Mutating a nanobody against the endoribonuclease YbeY

A phenylalanine on a beta strand marks the site this nanobody faces on YbeY, an endoribonuclease from the Patescibacteria group. All structures and binding effects described here come from prediction, and none has been measured.

The target sequence is: MNSLWEKLKNRVLGRKYDLSLFFLPEKEMRRLNSTYRKKDYPANVLSFPLSKTAGEILINSFYKRKVKASTYLFIHSLLHLKGLGHGKRMSETETRMLRAIYPERYEAIMKEFFVSE

The starting nanobody is: ELQLVESGGGLVQAGGSLTVSCAASGFTFSTSAMGWSRQAPGKERELVAYITIVGVTYYEDTVKGRFTISRDNAKNTLYLQMNSLKPEDTAMYYCARYKFLGNTADYWGQGTQVTVSG

Here is the predicted structure of the unmutated complex.
């Protein structure tokens, strides 16, 4: 898992991008989602671009041991930090990257997160 | 060139307070997540607290409510304020810098000893 995520990060953001990543409890993810997005539910993931070359990803620790789901959340966050917004280009890029890793499971994984971003 | 230099450790009575500090140099402090770990004699090093780039803090359960991590990006300094100290808090306290990937520290200082008696 560690080497896969490092390869994905380097591929999307470049080797010199200074990325920070933490898993946080649901209570903290709810507090941050309320503070920064004005939503009263725990976020699955939050992405913070700090500069062109630095950013932070915070993932709900509910997904810490759910490798396939957390890998999707990580890819999604990398693309947001790259500057992609919601839309066709992001959806196609997510699908391509996830299918390369999980050719049989990628559709099911993505449907789990279809409702909300 | 990368350095993390801890200071402020010492002997304190149970129930007392102590602040330890970490002076950082040789990297961009303001865009690095930082934390404290500790190692008691005969035990494995354990996470105490970390503070992320955006200022989110996390505490190990046994110190939550008693310890406060903070940072001063202008001084390149990390702090740990320890209150209501207990003998089980006795340990070498290490400043740590975190890289991406699973809350894993990639550099530690030499440590500062905190000894809680009584």
């Amino acid at each position: 898992m560690n080497s896969l995520w490092e390869k994905l990060k380097n591929r999307v953001l470049g080797r010199k991008y200074d990325l920070s990543l933490f898993f946080l409890p649901e209570k903290e993810m709810r507090r941050l989602n309320s503070t920064y997005r004005k939503k009263d539910y725990p976020a699955n993931v939050l992405s913070f671009p700090l500069s062109k070359t630095a950013g932070e990803i915070l993932i709900n620790s509910f997904y810490k041991r759910k490798v396939k789901a957390s890998t999707y959340l990580f890819i999604h966050s990398l693309l947001h930090l790259k500057g992609l917004g919601h839309g066709k280009r992001m959806s196609e890029t997510e699908t391509r990257m996830l299918r390369a890793i999980y050719p049989e499971r990628y559709e099911a994984i993505m449907k789990e997160f279809f409702v909300s971003e | 060139e990368l350095q993390l230099v801890e200071s402020g450790g010492g002997l304190v009575q149970a129930g007392g307070s102590l602040t330890v500090s970490c002076a950082a140099s040789g990297f961009t402090f303001s865009t690095s997540a930082m934390g404290w770990s500790r190692q008691a004699p005969g035990k494995e090093r354990e996470l105490v607290a970390y503070i992320t780039i955006v200022g989110v803090t996390y505490y190990e359960d046994t110190v939550k409510g008693r310890f406060t991590i903070s940072r001063d990006n202008a001084k390149n300094t990390l702090y740990l304020q320890m209150n209501s100290l207990k003998p089980e808090d006795t340990a070498m306290y290490y400043c740590a810098r975190y890289k991406f990937l699973g809350n894993t520290a990639d550099y530690w200082g030499q440590g500062t000893q905190v000894t809680v008696s009584g």

Residues are numbered sequentially along each chain, not by an antibody scheme. The phenylalanine is target Phe22, initially surrounded by binder Ala33 in CDR1, Tyr50 and Thr52 in CDR2, and Tyr98 and Asn103 in CDR3. Every mutation is in the binder, and each mutant is compared with the reference, the best design so far.

What happens when Lys99 in CDR3 goes to Gly? The mutation is predicted to stabilize the complex, and this mutant becomes the reference. Neither residue touches the target consistently, and binder Ile53 loses contact with target Leu50, so the contacts do not explain the gain.

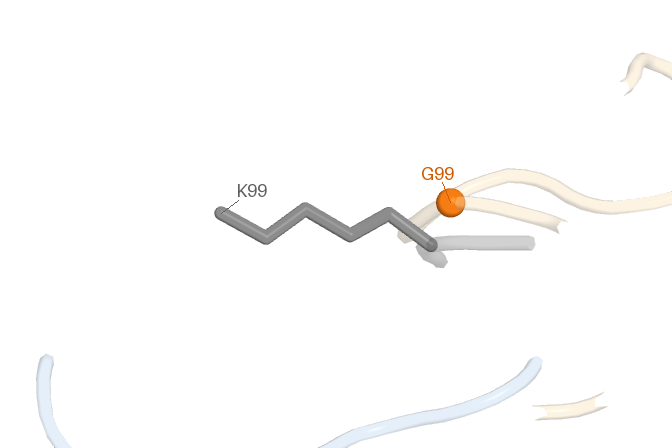
Lys99 to Gly, with the old side chain gray and the new orange; target residues, blue in close-ups, are too distant to appear. Dashes in these pictures mark polar contacts in a single prediction; the discussion ignores those that don't recur across predictions.

How does Tyr50 to Leu in CDR2 fare? It is predicted to destabilize the complex. Tyrosine rests against target Phe22 and Leu24, while leucine reaches only Phe22, probably covering less of this hydrophobic patch.

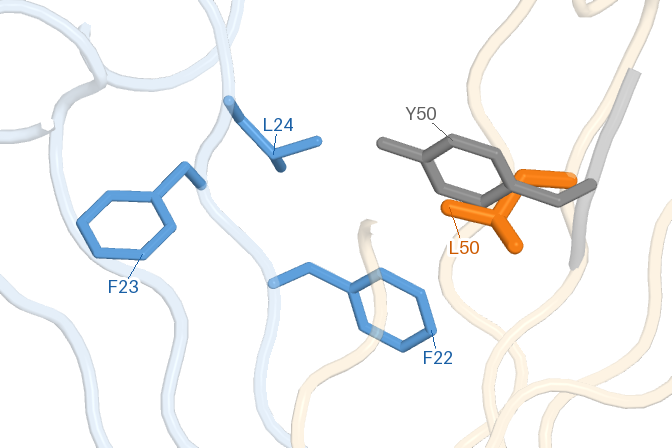
Tyr50 to Leu, with target Phe22, Phe23 and Leu24.

What does Asn103 to Tyr do in CDR3? Strong destabilization is predicted. Asparagine hydrogen-bonds to the backbone of target Phe23. The mutant cannot be placed reliably on the target, so the tyrosine's contacts are unknown.

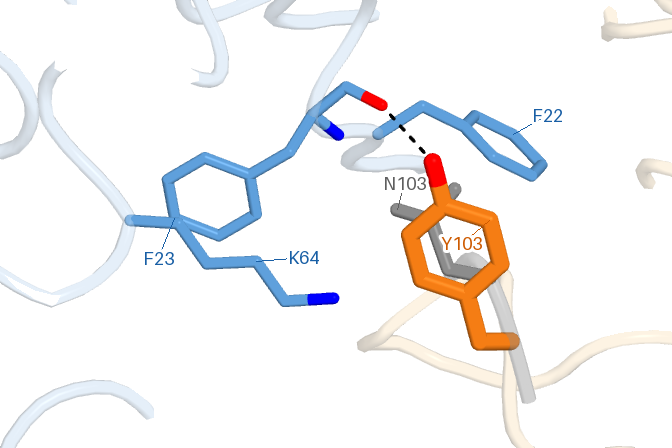
Asn103 to Tyr, with target Phe22, Phe23 and Lys64.

What about Tyr98 to Trp in the same loop? This is predicted to destabilize the complex. Either ring lies against target Phe22, and binder Ile53 regains target Leu50. The larger ring may fit less well, though the contacts show no clear cause.

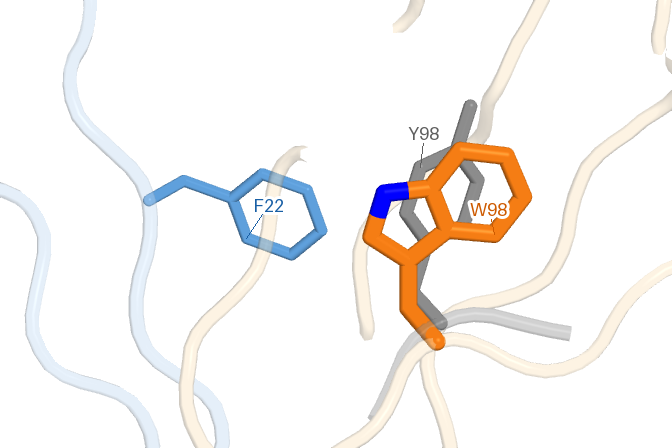
Tyr98 to Trp, beside target Phe22.

What follows from Val56 to Ile in CDR2? Predicted stability is about the same, and valine stays. Isoleucine keeps target Leu32 and adds Phe48, while binder Tyr58 gains target Glu28. However, binder Phe100 loses target Trp5 and Lys9, which may cancel those gains.

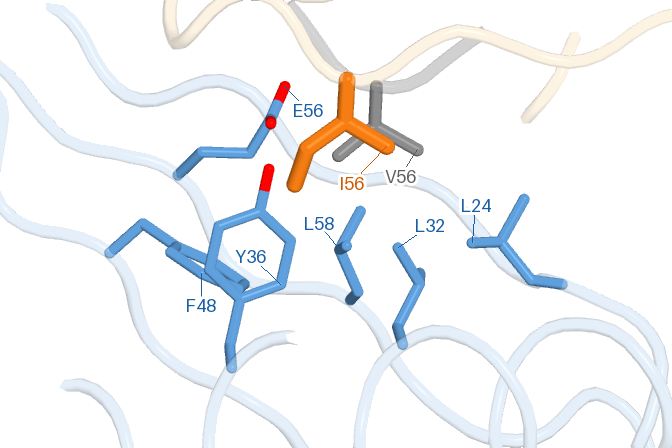
Val56 to Ile, with target residues including Leu32 and Phe48.

How does the complex respond to Asn103 to Gly? It is predicted to be destabilized. Glycine only grazes target Phe22, and the hydrogen bond to the target Phe23 backbone disappears, a likely cost of removing the amide. Elsewhere, binder Phe100 loses target Lys9 and binder Ile53 gains target Leu50.

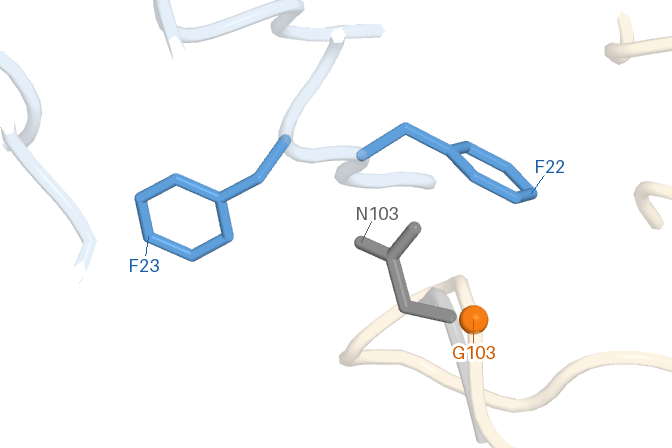
Asn103 to Gly, near target Phe22 and Phe23.

And Asn103 to Phe? The mutation is predicted to destabilize the complex. The ring meets target Phe23 and Lys64, and binder Ile53 touches target Leu50, but this packing apparently cannot replace asparagine's hydrogen bond.

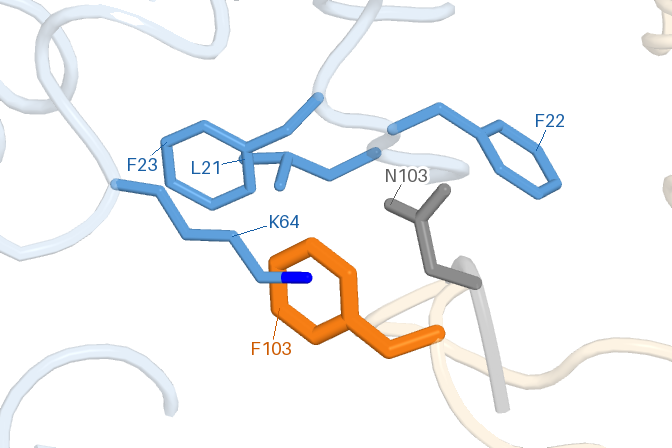
Asn103 to Phe, with target Leu21, Phe22, Phe23 and Lys64.

What is the effect of Gly102 to Leu, next door? The prediction is a less stable complex. A backbone-to-backbone hydrogen bond with target Leu21 gives way to packing against target Phe23, and binder Ile53 picks up target Leu50. Glycine's flexibility may help the loop pair with the strand.

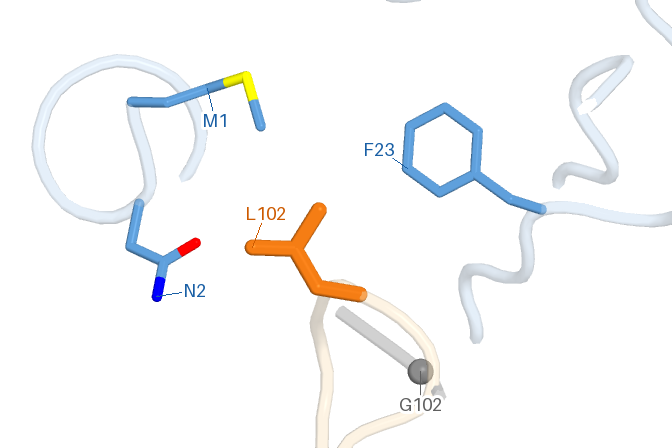
Gly102 to Leu, with the old binder overlaid on the new pose, near target Met1, Asn2 and Phe23.

How does Ile53 to Tyr in CDR2 turn out? It is predicted to destabilize the complex greatly. Isoleucine sits against target Ser20, Gly55 and Glu56, and its backbone hydrogen-bonds to that glutamate. No dependable arrangement emerges for the mutant, perhaps because a rigid ring crowds this spot.

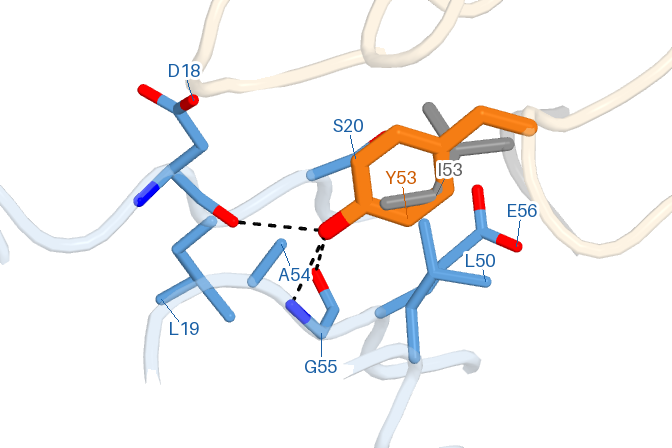
Ile53 to Tyr, with target residues including Ser20, Gly55 and Glu56.

What does the neighboring mutation Val54 to Tyr do? Destabilization is predicted. Valine touches target Phe48 and Glu56, whereas tyrosine touches target Phe48 and Tyr36. Binder Ile53 gains target Leu50 but loses its backbone bond to Glu56, and binder Phe100 loses target Lys9 and its backbone bond to target Leu21. Accommodating the ring seems to disturb both loops.

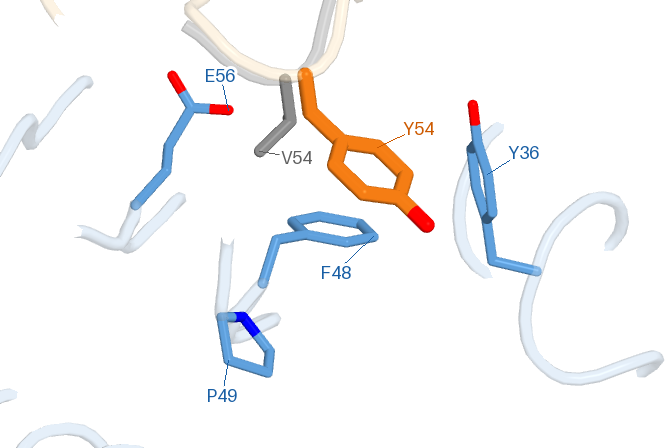
Val54 to Tyr, with target Tyr36, Phe48, Pro49 and Glu56.

What comes of Phe100 to Leu in CDR3? Predicted stability is essentially unchanged, so phenylalanine stays. Its ring contacts target Trp5, Glu6, Lys9, Leu19 and Phe74, of which leucine keeps only Glu6 and Leu19. Binder positions 100 and 102 lose their backbone bonds to target Leu21, binder Leu101 loses Trp5, and binder Ile53 gains target Leu50. The contacts do not explain why the losses cost so little.

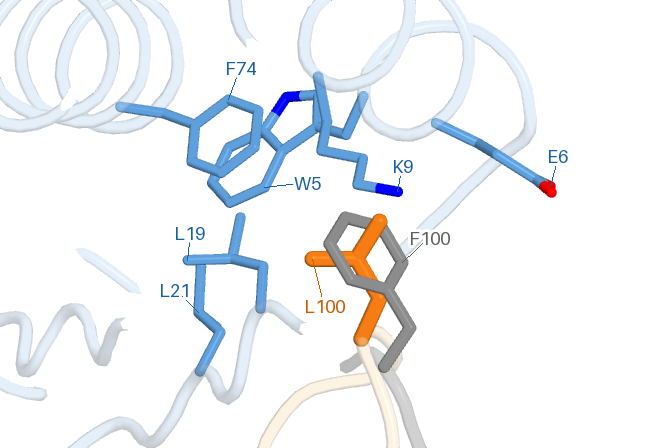
Phe100 to Leu, with target Trp5, Glu6, Lys9, Leu19, Leu21 and Phe74.

How does Thr31 to Ile in CDR1 fare? It is predicted to destabilize the complex. Threonine hydrogen-bonds to target Asp18 and also touches target Ala54. Isoleucine merely rests against Asp18, although binder Ile53 gains target Leu50. A hydroxyl probably suits that carboxylate better than a hydrocarbon does.

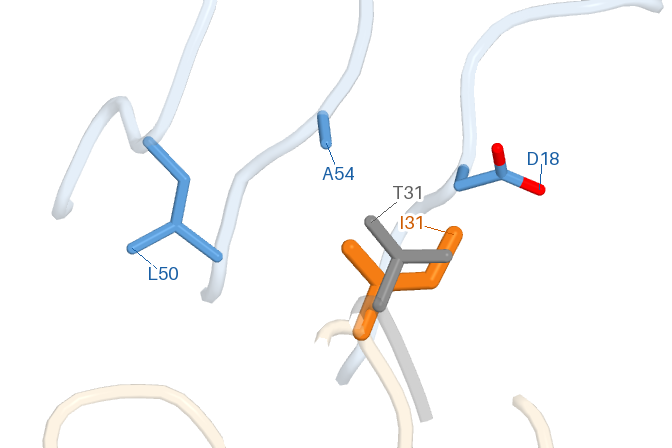
Thr31 to Ile, with target Asp18, Leu50 and Ala54.

What happens with Val54 to Arg? The complex is predicted to be far less stable, and the mutant's placement is uncertain. Valine lies against target Phe48 and Glu56. Since tyrosine also did poorly, bulk may be the problem, even with an acidic partner nearby for arginine.

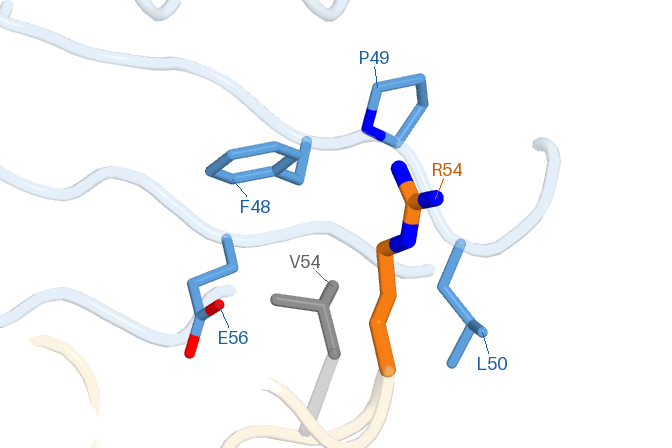
Val54 to Arg, with target Phe48, Pro49, Leu50 and Glu56.

What about Ile53 to Ala? This is predicted to stabilize the complex, and Ala53 joins Gly99 in the reference. Alanine gives up target Ser20 and Gly55 but keeps the packing and backbone hydrogen bond with target Glu56. Removing a branched side chain may let the loop settle more comfortably.

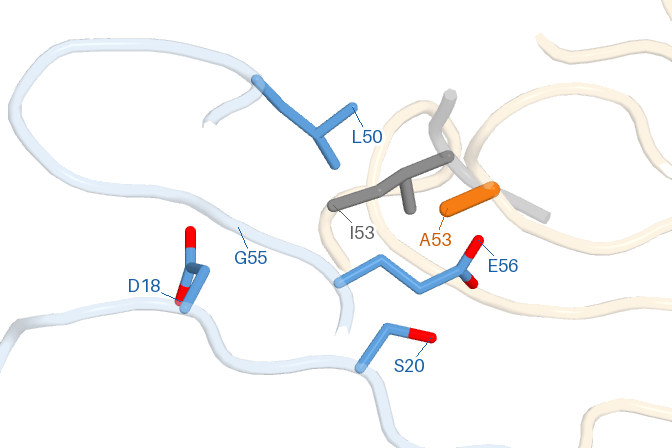
Ile53 to Ala, with target residues including Ser20, Gly55 and Glu56.

What does Ala53 to Lys then do? It leaves predicted stability about level, and alanine is retained. Lysine keeps the interactions with target Glu56, reaches target Ser20 and Leu50, and forms a salt bridge with target Asp18. A long, flexible chain thus seems to fit. Possibly offsetting this, binder Thr31 loses target Leu50 and Ala54, and binder Asn103 loses its packing against target Phe23.

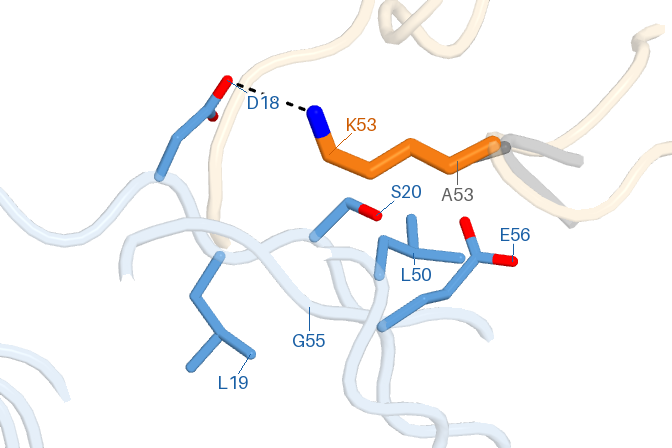
Ala53 to Lys, with target residues including Asp18, Ser20, Leu50 and Glu56.

How does Asn103 to Phe behave with Ala53 present? It is predicted to destabilize the complex here too. The ring touches target Phe23 but lacks asparagine's bond to that backbone and its contact with target Phe22, again suggesting that the amide matters.

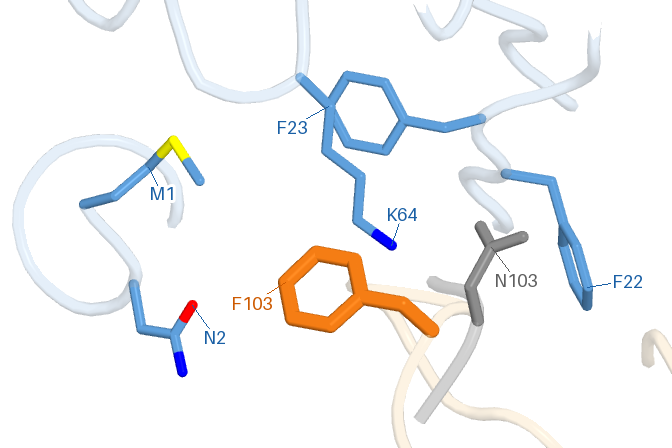
Asn103 to Phe, with target residues including Phe22, Phe23 and Lys64.

What is the effect of Tyr98 to Asp? A large destabilization is predicted. Both residues contact target Phe22, so a lost partner is not the explanation. A small, charged carboxylate is plausibly a poor substitute for a ring beside this nonpolar surface.

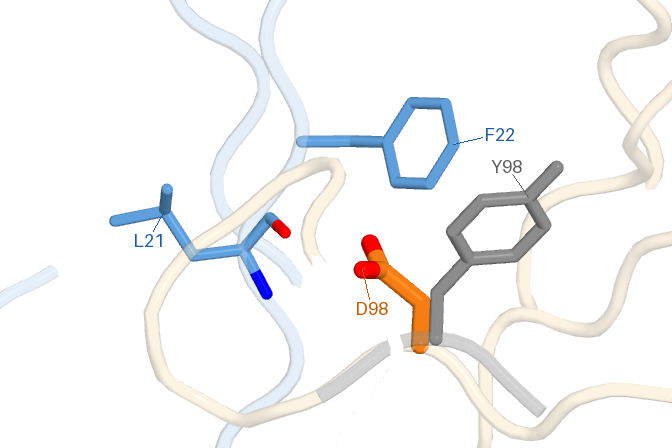
Tyr98 to Asp, beside target Leu21 and Phe22.

And Asn103 to Val? The mutation is predicted to destabilize the complex severely. Asparagine touches target Phe22 and Phe23 and bonds to the latter's backbone, while valine makes no lasting contact. Like the other replacements here, it lacks the amide that seems to anchor this position.

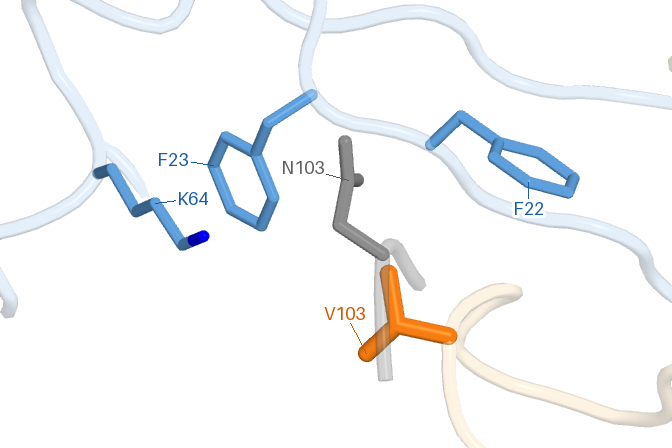
Asn103 to Val, with target Phe22, Phe23 and Lys64.

How does Phe100 to Leu behave with Ala53 present? It is predicted to stabilize the complex greatly, and the mutant becomes the reference. Leucine keeps target Glu6, Leu19 and Phe74, gives up Trp5, and adds Lys9 and Leu21. Binder Gly99 gains a backbone-to-backbone bond with target Leu21, while binder Val54 stops packing against target Glu56. This mutation was neutral alongside Ile53, so alanine in CDR2 may alter how CDR3 can seat between helices and strand.

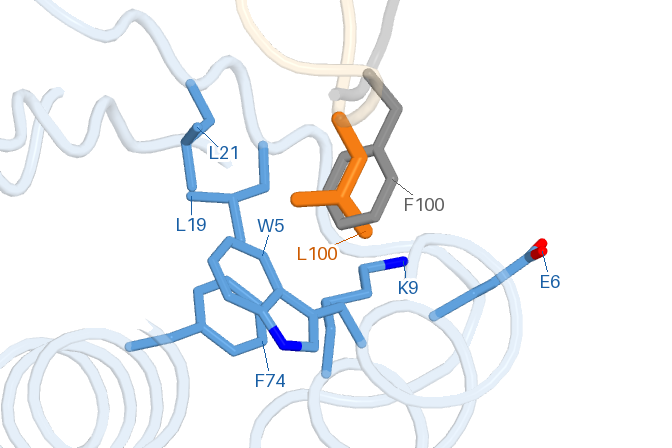
Phe100 to Leu, with target Trp5, Glu6, Lys9, Leu19, Leu21 and Phe74.

The best design overall combines Lys99 to Gly, Ile53 to Ala and Phe100 to Leu. Its interface is modelled with confidence, and its complex is predicted to be far more stable than the starting one.

Its sequence is: ELQLVESGGGLVQAGGSLTVSCAASGFTFSTSAMGWSRQAPGKERELVAYITAVGVTYYEDTVKGRFTISRDNAKNTLYLQMNSLKPEDTAMYYCARYGLLGNTADYWGQGTQVTVSG

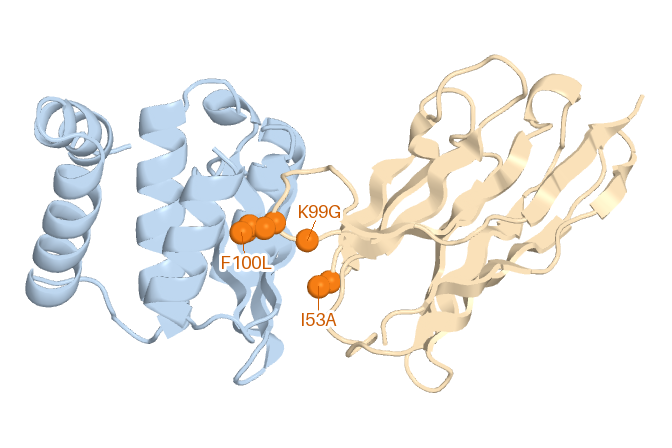
The final complex, with the target pale blue, the binder pale orange and the mutated side chains as orange spheres.

The predictions favor a binder that surrounds target Phe22, with tyrosines at binder positions 50 and 98, and hydrogen-bonds to the adjoining strand. Binder Gly99 and Asn103 pair with the backbone of target Leu21, Asn103 also bonds to that of target Phe23, and glycine is preferred to leucine at binder position 102. Binder Leu100 suits the patch around target Leu19, Leu21 and Phe74 when accompanied by Ala53.

In CDR2, they favor compact Ala53 and Val54, whose backbones bond to target Glu56, although lysine is tolerated at 53. In CDR1, threonine is preferred to isoleucine at 31. The changes to avoid are tyrosine at 53, bulky residues at 54, leucine at 50, aspartate or tryptophan at 98, and loss of the amide at 103.